Substitutions in an antibody Fv designed against a DUF4372 protein

The target was a bacterial DUF4372 domain-containing protein. Its site combined a helical surface, bearing both hydrophobic and acidic side chains, with a short strand leading into a glycine-rich loop.

Target sequence: MIMPTKHTHFSESLLGFGGYLLKMINSKRTVDSLWNEYQKDLSRKNYTAKHNFDNFLLTLVFLHSVGAIEERGGGVVKCS

Starting Fv: VH: EVTLKESGPALVKPTQTLTLTCTFSGFSLLQQRRAKGWIRQPPGKALEWLANIWVFGSKDYNPSLKNRLTISKDTSKNQVVLTMTNMDPVDTATYYCARIFRRAFDVWGQGTMVTVSS VL: DIQMTQSPSSLSASVGDRVTITCLASEDIDNYLAWYQQKPGKAPKLLIYAASSLQSGVPSRFSGSGSGTDYTLTISSLQPEDFATYYCQQSYSDLFTFGGGTKVEIK

Modelled complex:
């Protein structure tokens, strides 16, 4: 628990949540499957920041706008 | 409440291009990015999926109609547009647009009947 | 291309009956399966998503079950308003497909 407040603050930011999601996109992931995996991590306390689906979608929009992800059909892939 | 409404011609002649517009209302800016699809149903027959446009504009088409279909978004008018070329009497159907959520069509328009005849 | 085979194509039942409709996918679709109800002259209505999840506002007499390739829609006690055609639809592929439909007639 050396830096729980800093990790919590960063994990609540758009940038922090985006970084978390990018780690989960290791192959093509449907938006629903990515959302479901995030819900599992919340319930297991592997990640603590609570976001609704609209914030989740906004974070994907941000990642797409900066070129971190691409859409392929109904899913997303990491660009680099 | 979220609603979708299809618009376009009721009658089209063979070989003409059909253009259908789906207008959605009650959507927030973020909800406007949710995926949409088009489905048709010939009279007395089963539902047939036509095309999807995904959150970031990626597109998928029914393989049997792929060369005849184009789906696009007009974000300034809250619209999704389907274009189908070289219409034939067998394409006579009710055409639906629908929102995709959780990989299911959760909100449907009322449908628009398109008749293709000389 | 994932094919959906729906059976029966039609059935007749009495009010209060338990009705089951089956849908077979040509390959494992990992519960990416939806059920729709369509009444004559109306747009389809989503009943079930993700094989077993009940859509908001749908009566609890409707339920979905199954896994892999085999899926079932059950109406536990058929009501007069359940006269309709029912469709399954897979969304495992980005290329969606519908089943052929099941027409349910009330005796």
């Amino acid at each position: 628990m050396i830096m729980p407040t800093k990790h919590t603050h960063f994990s609540e930011s758009l940038l922090g949540f985006g970084g978390y999601l990018l780690k989960m996109i290791n192959s093509k992931r449907t938006v629903d499957s990515l959302w479901n995996e995030y819900q599992k991590d919340l319930s297991r306390k592997n990640y603590t920041a609570k976001h609704n689906f609209d914030n989740f979608l906004l974070t994907l929009v941000f990642l797409h706008s900066v070129g971190a992800i691409e859409e392929r059909g109904g899913g997303v892939v990491k660009c680099s | 409440e979220v609603t979708l409404k299809e618009s376009g011609p009721a009658l089209v002649k063979p070989t003409q291009t059909l253009t259908l517009t789906c207008t959605f209302s009650g959507f927030s800016l973020l909800q406007q990015r949710r995926a949409k699809g088009w489905i048709r149903q010939p009279p007395g027959k089963a539902l047939e999926w036509l095309a999807n446009i995904w959150v970031f504009g990626s597109k998928d088409y029914n393989p049997s109609l792929k060369n005849r279909l184009t789906i696009s978004k007009d974000t300034s008018k809250n619209q999704v547009v389907l274009t189908m070329t070289n219409m034939d009497p067998v394409d006579t159907a009710t055409y639906y647009c629908a929102r995709i959520f959780r990989r299911a069509f959760d909100v449907w328009g009322q449908g628009t009947m398109v008749t293709v005849s000389s | 291309d994932i094919q959906m085979t729906q059976s029966p194509s039609s059935l007749s039942a009495s009010v209060g009956d338990r009705v089951t409709i089956t849908c077979l996918a040509s390959e494992d679709i990992d519960n990416y399966l939806a059920w729709y109800q369509q009444k004559p002259g109306k747009a389809p209505k989503l009943l079930i998503y993700a094989a077993s999840s009940l859509q908001s506002g749908v009566p609890s007499r409707f339920s979905g079950s199954g896994s892999g390739t085999d899926y079932t829609l059950t109406i536990s006690s058929l009501q007069p308003e359940d006269f309709a055609t029912y469709y399954c639809q897979q969304s495992y592929s980005d290329l969606f497909t519908f089943g052929g439909g099941t027409k349910v007639e009330i005796k």

All structures and effects on binding were computed, not measured, and may be mistaken. Binder residues are labelled VH or VL and numbered sequentially along each chain, not by an antibody scheme.

In the starting model, VH residues 55 to 58 of CDR-H2 made backbone hydrogen bonds to target Glu71 on the strand, while CDR-H1 lay against the helical surface. This design was the first reference, meaning the best design so far, from which each variant was made and against which it was judged.

VH Phe56Asp + VL Asp94Gln lowered predicted affinity sharply. The phenylalanine had rested against target Leu60, Val61, His64 and Glu71, and VL Asp94 had formed a salt bridge with target Lys28. The variant could not be placed reliably. A charge facing a hydrophobic patch, the removal of an ion pair, or both could have been responsible.

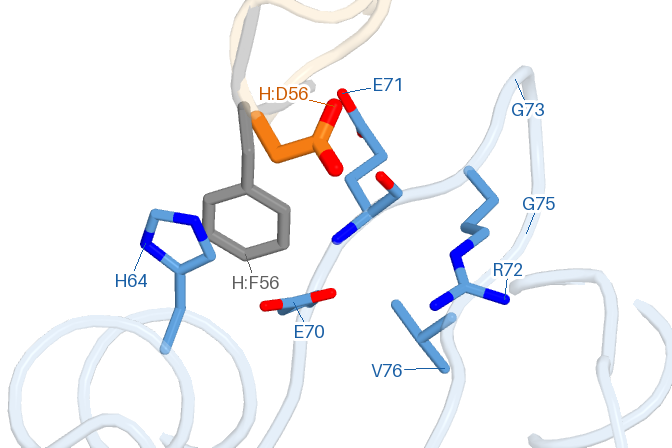
VH Phe56Asp overlaid on the reference pose near target His64, Glu71 and Val76, with the old side chain gray, the new one orange and target residues blue. Only one of the repeated predictions is pictured each time, with dashes for its possible hydrogen bonds; the description keeps to bonds found in a majority of the models.

VH Arg34Leu came out ahead in the prediction and became the reference. The arginine, in CDR-H1, had contacted target Phe53 and paired with target Asp54. Leucine only grazed target Phe53 and Leu57, while VH Gln31 gained a hydrogen bond to the aspartate. A compact nonpolar residue may have suited these hydrophobic neighbours better, with the glutamine making up for the lost polar partner.

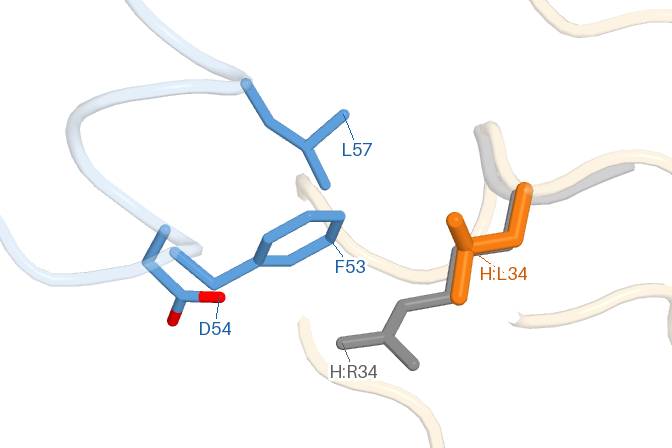
VH Arg34Leu beside target Phe53, Asp54 and Leu57.

With VL Ser53Asn, predicted affinity was essentially unchanged, and the reference stayed. Neither residue at this CDR-L2 position kept any contact with the target.

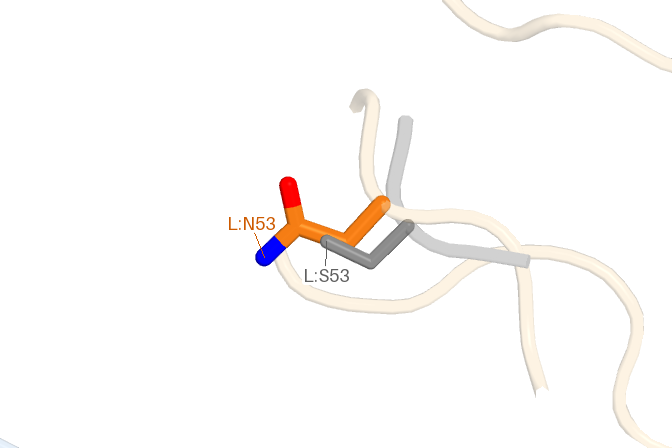
VL Ser53Asn, with no target residue near enough to show.

VH Leu29Lys + VH Val55Leu raised predicted affinity, and both were carried forward. VH position 29 made no lasting target contact before or after, and VH position 55 kept its backbone hydrogen bond to target Glu71. VH Leu34, however, now settled against target Leu57. The longer leucine may have tightened this hydrophobic cluster, although the two substitutions' contributions could not be separated.

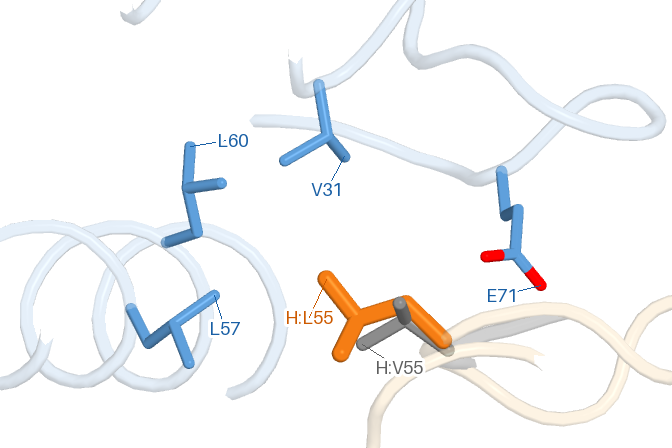
VH Val55Leu among target Val31, Leu57, Leu60 and Glu71.

The double reversion VH Leu34Arg + VH Leu55Val ranked far lower. Arginine gave up target Leu57 and recovered its contact with target Phe53 and its salt bridge to target Asp54. Valine lay against target Leu57, and VH Phe56 lost touch with target Val76. The restored salt bridge apparently could not replace what the leucines provided together, perhaps because burying charged groups strips them of water.

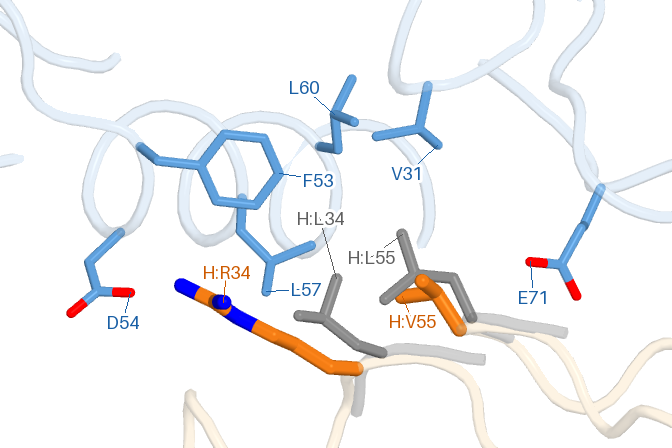
VH Leu34Arg + VH Leu55Val with target Phe53, Asp54, Leu57 and Glu71.

VH Asp60Thr came out level in the prediction and was not kept. Aspartate had only brushed target Gly73 and Gly74, and threonine brushed the former. Nearby, VH Ser58 exchanged a hydrogen bond to target Glu71 for one to the backbone of target Gly73, plausibly an even trade.

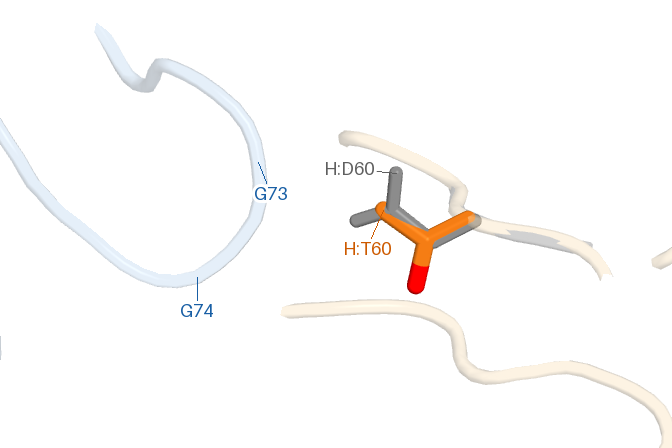
VH Asp60Thr near target Gly73 and Gly74.

Predicted affinity held steady with VH Gln32Ala, which was set aside. Neither side chain at this CDR-H1 position engaged the target consistently. The contact between VH Phe56 and target Val76 disappeared, suggesting that it mattered little.

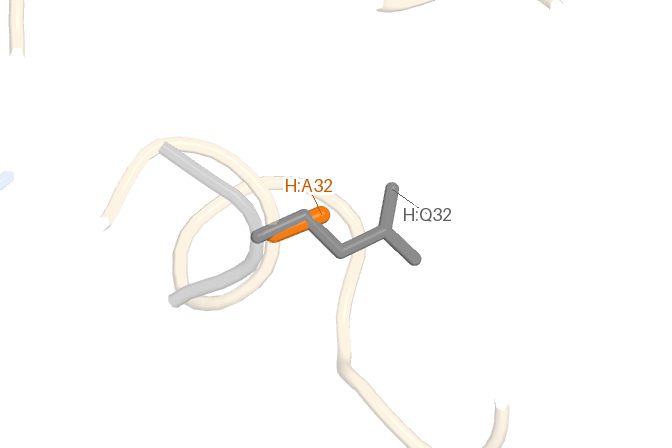
VH Gln32Ala, with no target residue within drawing range.

VL Asn31Lys ranked alongside the reference and did not replace it. This CDR-L1 position stayed out of the interface, and the added positive charge found no stable partner on the target.

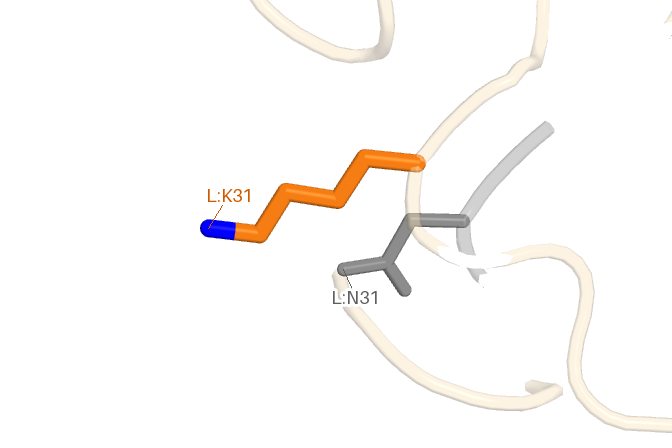
VL Asn31Lys, too far from the target for any of its residues to appear.

With VH Phe56Ile + VH Ser58Lys, the modelled interface deteriorated severely. The aromatic ring had spanned target Leu60, Val61, His64, Glu71 and Val76, while the serine had hydrogen-bonded to target Glu71 and fitted against target Gly73. No dependable binding arrangement emerged for the variant. Isoleucine may have lacked the ring's reach, or lysine may have crowded the strand, but neither was tested alone.

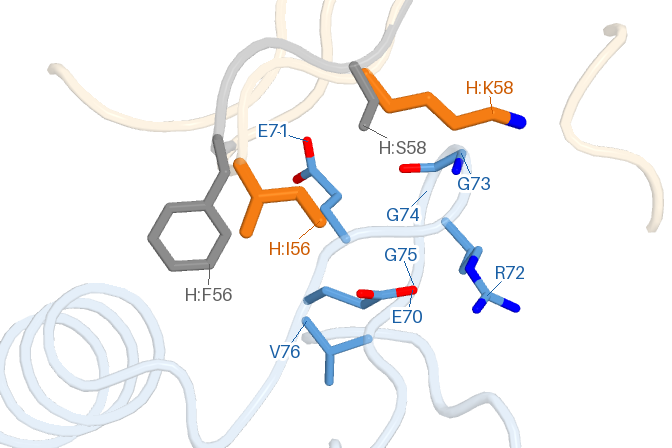
VH Phe56Ile + VH Ser58Lys overlaid on the reference pose beside target Glu71, Gly73 and Val76.

VH Gly57Glu + VH Phe101Tyr left predicted affinity about where it was, and neither was retained. Glutamate preserved the backbone hydrogen bond to target Glu71, whereas tyrosine, in CDR-H3, met target Phe53 more lightly than phenylalanine had. VH Ser58 also slipped off target Gly73. New contacts may have offset these losses: VH Ser28 hydrogen-bonded to target Asp54, and VH Gln31 reached target Phe53.

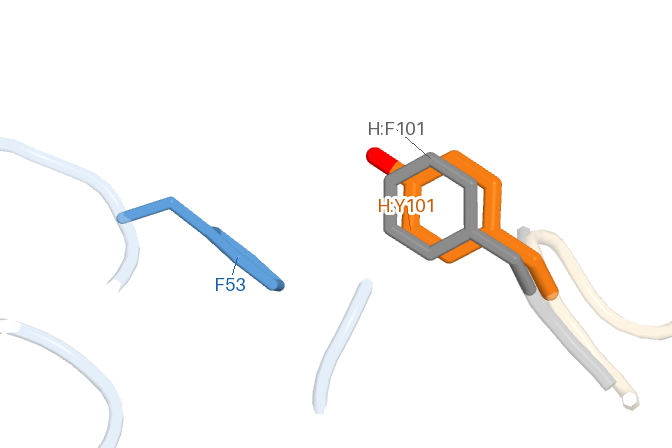
VH Phe101Tyr next to target Phe53.

Predicted affinity rose with VH Ala104Arg, which became the reference. Neither alanine nor arginine at this CDR-H3 position held a contact with the target. Nearby VH Arg102, however, gained a salt bridge to target Asp32, a hydrogen bond to target Asn36 and packing against target Phe53, while VH Phe56 let go of target Val76. The benefit was probably indirect, perhaps through a loop shape that presented VH Arg102 more favorably.

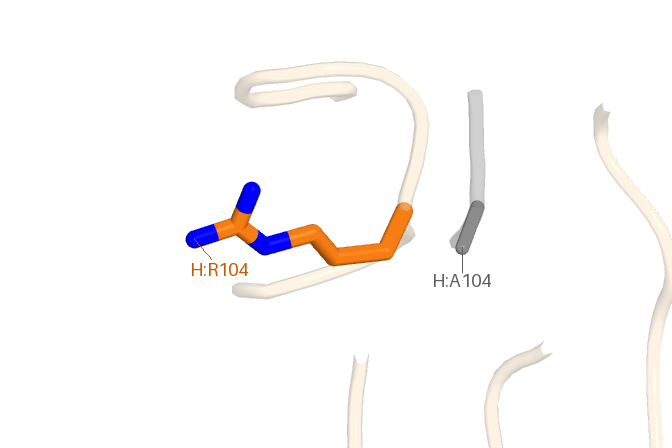
VH Ala104Arg, with no target residue close enough to draw.

VH Trp54Arg came out far behind in the prediction. The CDR-H2 tryptophan had lain over target Gly73 and Gly74. Arginine still touched both and added a hydrogen bond to the backbone of the former. Elsewhere, VH Leu55 lost target Leu57, VH Arg103 lost target Thr30, and VH Arg102 shifted its packing from target Phe53 to target Asp32. Glycines leave the flat peptide backbone exposed, and a broad, rigid ring probably covered it better than a flexible charged chain.

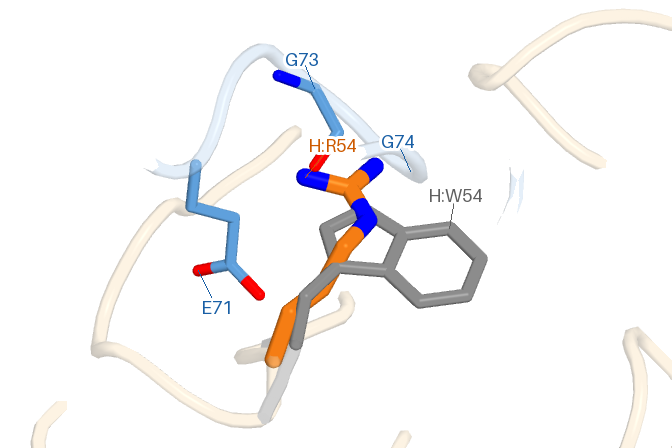
VH Trp54Arg beside target Glu71, Gly73 and Gly74.

For VH Trp54Thr + VH Ser58Glu, predicted affinity was much lower. The variant's position on the target was too uncertain for contacts to be read. Threonine removed the ring covering the glycine loop, and glutamate put a negative charge where serine had sat against target Glu71. Either could have disrupted the fit.

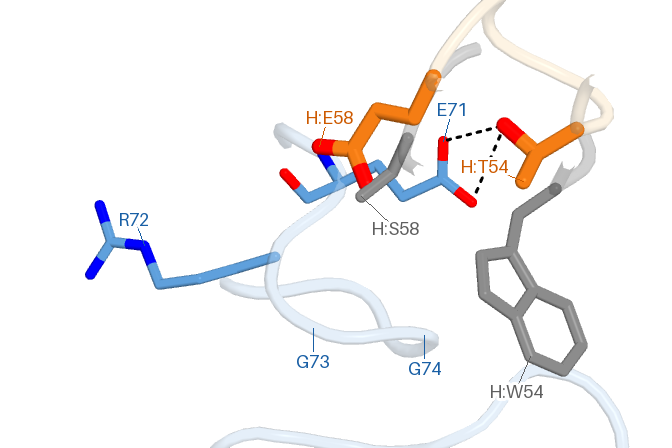
VH Trp54Thr + VH Ser58Glu with target Glu71, Arg72, Gly73 and Gly74.

VH Trp54Asn also ranked far lower. Asparagine hydrogen-bonded to the backbone of target Gly73 and lay against it, but no longer covered target Gly74. VH Ser58 lost its packing on target Gly73, and VL Tyr32 lost a hydrogen bond to target Asp32, although VH Arg102 gained packing there. Again, a new hydrogen bond seemed a poor exchange for aromatic surface.

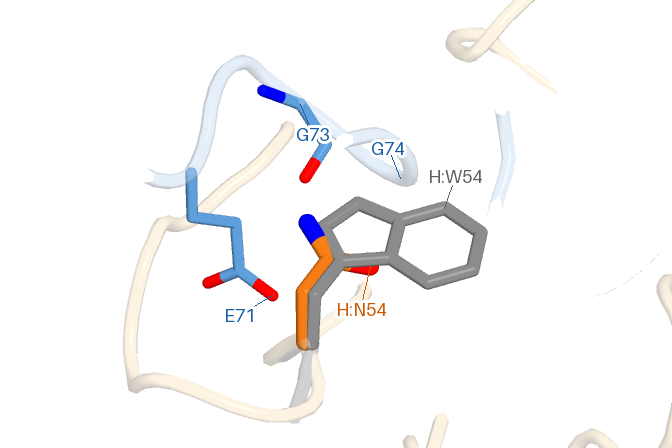
VH Trp54Asn near target Glu71, Gly73 and Gly74.

Predicted affinity fell with VH Trp54Tyr, though less steeply. Tyrosine kept contact with target Gly73 and Gly74, while target Asp32 again lost its hydrogen bond from VL Tyr32 and gained packing from VH Arg102. The milder loss suggested that a single ring did part of the larger indole's job.

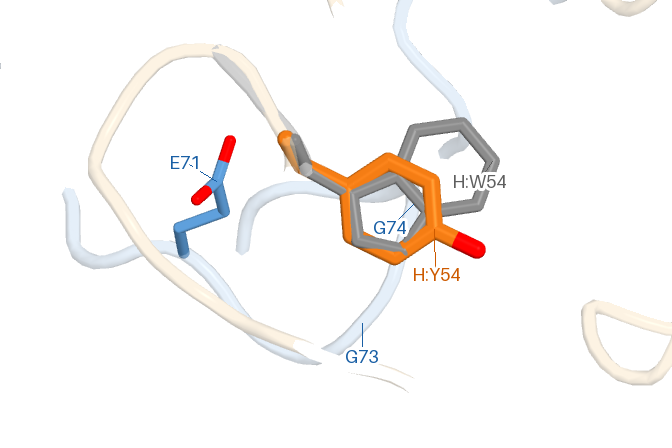
VH Trp54Tyr alongside target Glu71, Gly73 and Gly74.

VH Phe56Pro caused a large fall in predicted affinity. No trustworthy pose was obtained, so the explanation rested on the old contacts. Proline lacks both the aromatic ring that had reached target Leu60, Val61 and His64 and a backbone amide hydrogen, and its rigidity may have distorted the segment bonded to target Glu71.

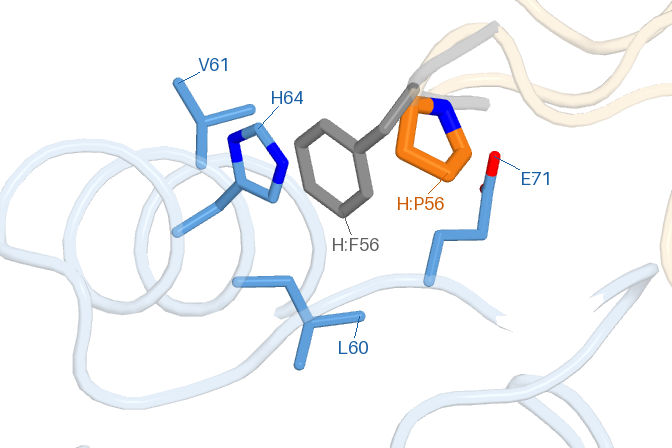
VH Phe56Pro overlaid on the reference pose with target Leu60, Val61, His64 and Glu71.

The best design overall carried VH Leu29Lys + VH Arg34Leu + VH Val55Leu + VH Ala104Arg. It ranked far higher than the start, and its interface was predicted with confidence.

Final Fv: VH: EVTLKESGPALVKPTQTLTLTCTFSGFSKLQQRLAKGWIRQPPGKALEWLANIWLFGSKDYNPSLKNRLTISKDTSKNQVVLTMTNMDPVDTATYYCARIFRRRFDVWGQGTMVTVSS VL: DIQMTQSPSSLSASVGDRVTITCLASEDIDNYLAWYQQKPGKAPKLLIYAASSLQSGVPSRFSGSGSGTDYTLTISSLQPEDFATYYCQQSYSDLFTFGGGTKVEIK

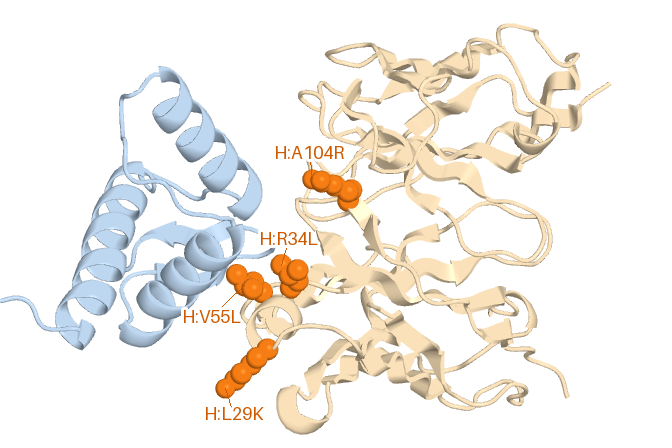
The final complex, with the target pale blue, the binder pale orange and side chains that differ from the start as orange spheres.

Taken together, the predictions favored a binder anchored by CDR-H2, with tryptophan at VH 54 over target Gly73 and Gly74, phenylalanine at VH 56 against target Leu60, Val61 and His64, and a backbone able to hydrogen-bond to target Glu71. They preferred leucines at VH 34 and VH 55 around target Leu57, although only the former was tested alone. They also favored arginine at VH 104, which accompanied VH Arg102 engaging target Asp32, Asn36 and Phe53. The small VH Ser58 and the VL Asp94 paired with target Lys28 looked worth keeping, with the caveat that each was changed only together with an aromatic anchor.

The changes to avoid, by these predictions, were shrinking either aromatic anchor, replacing one with a polar or charged residue, and putting proline at VH 56. Substitutions at VH 32, VH 60, VL 31 and VL 53 made little difference. At VH 34 and VH 54, a well-fitting nonpolar surface ranked above an extra salt bridge or hydrogen bond.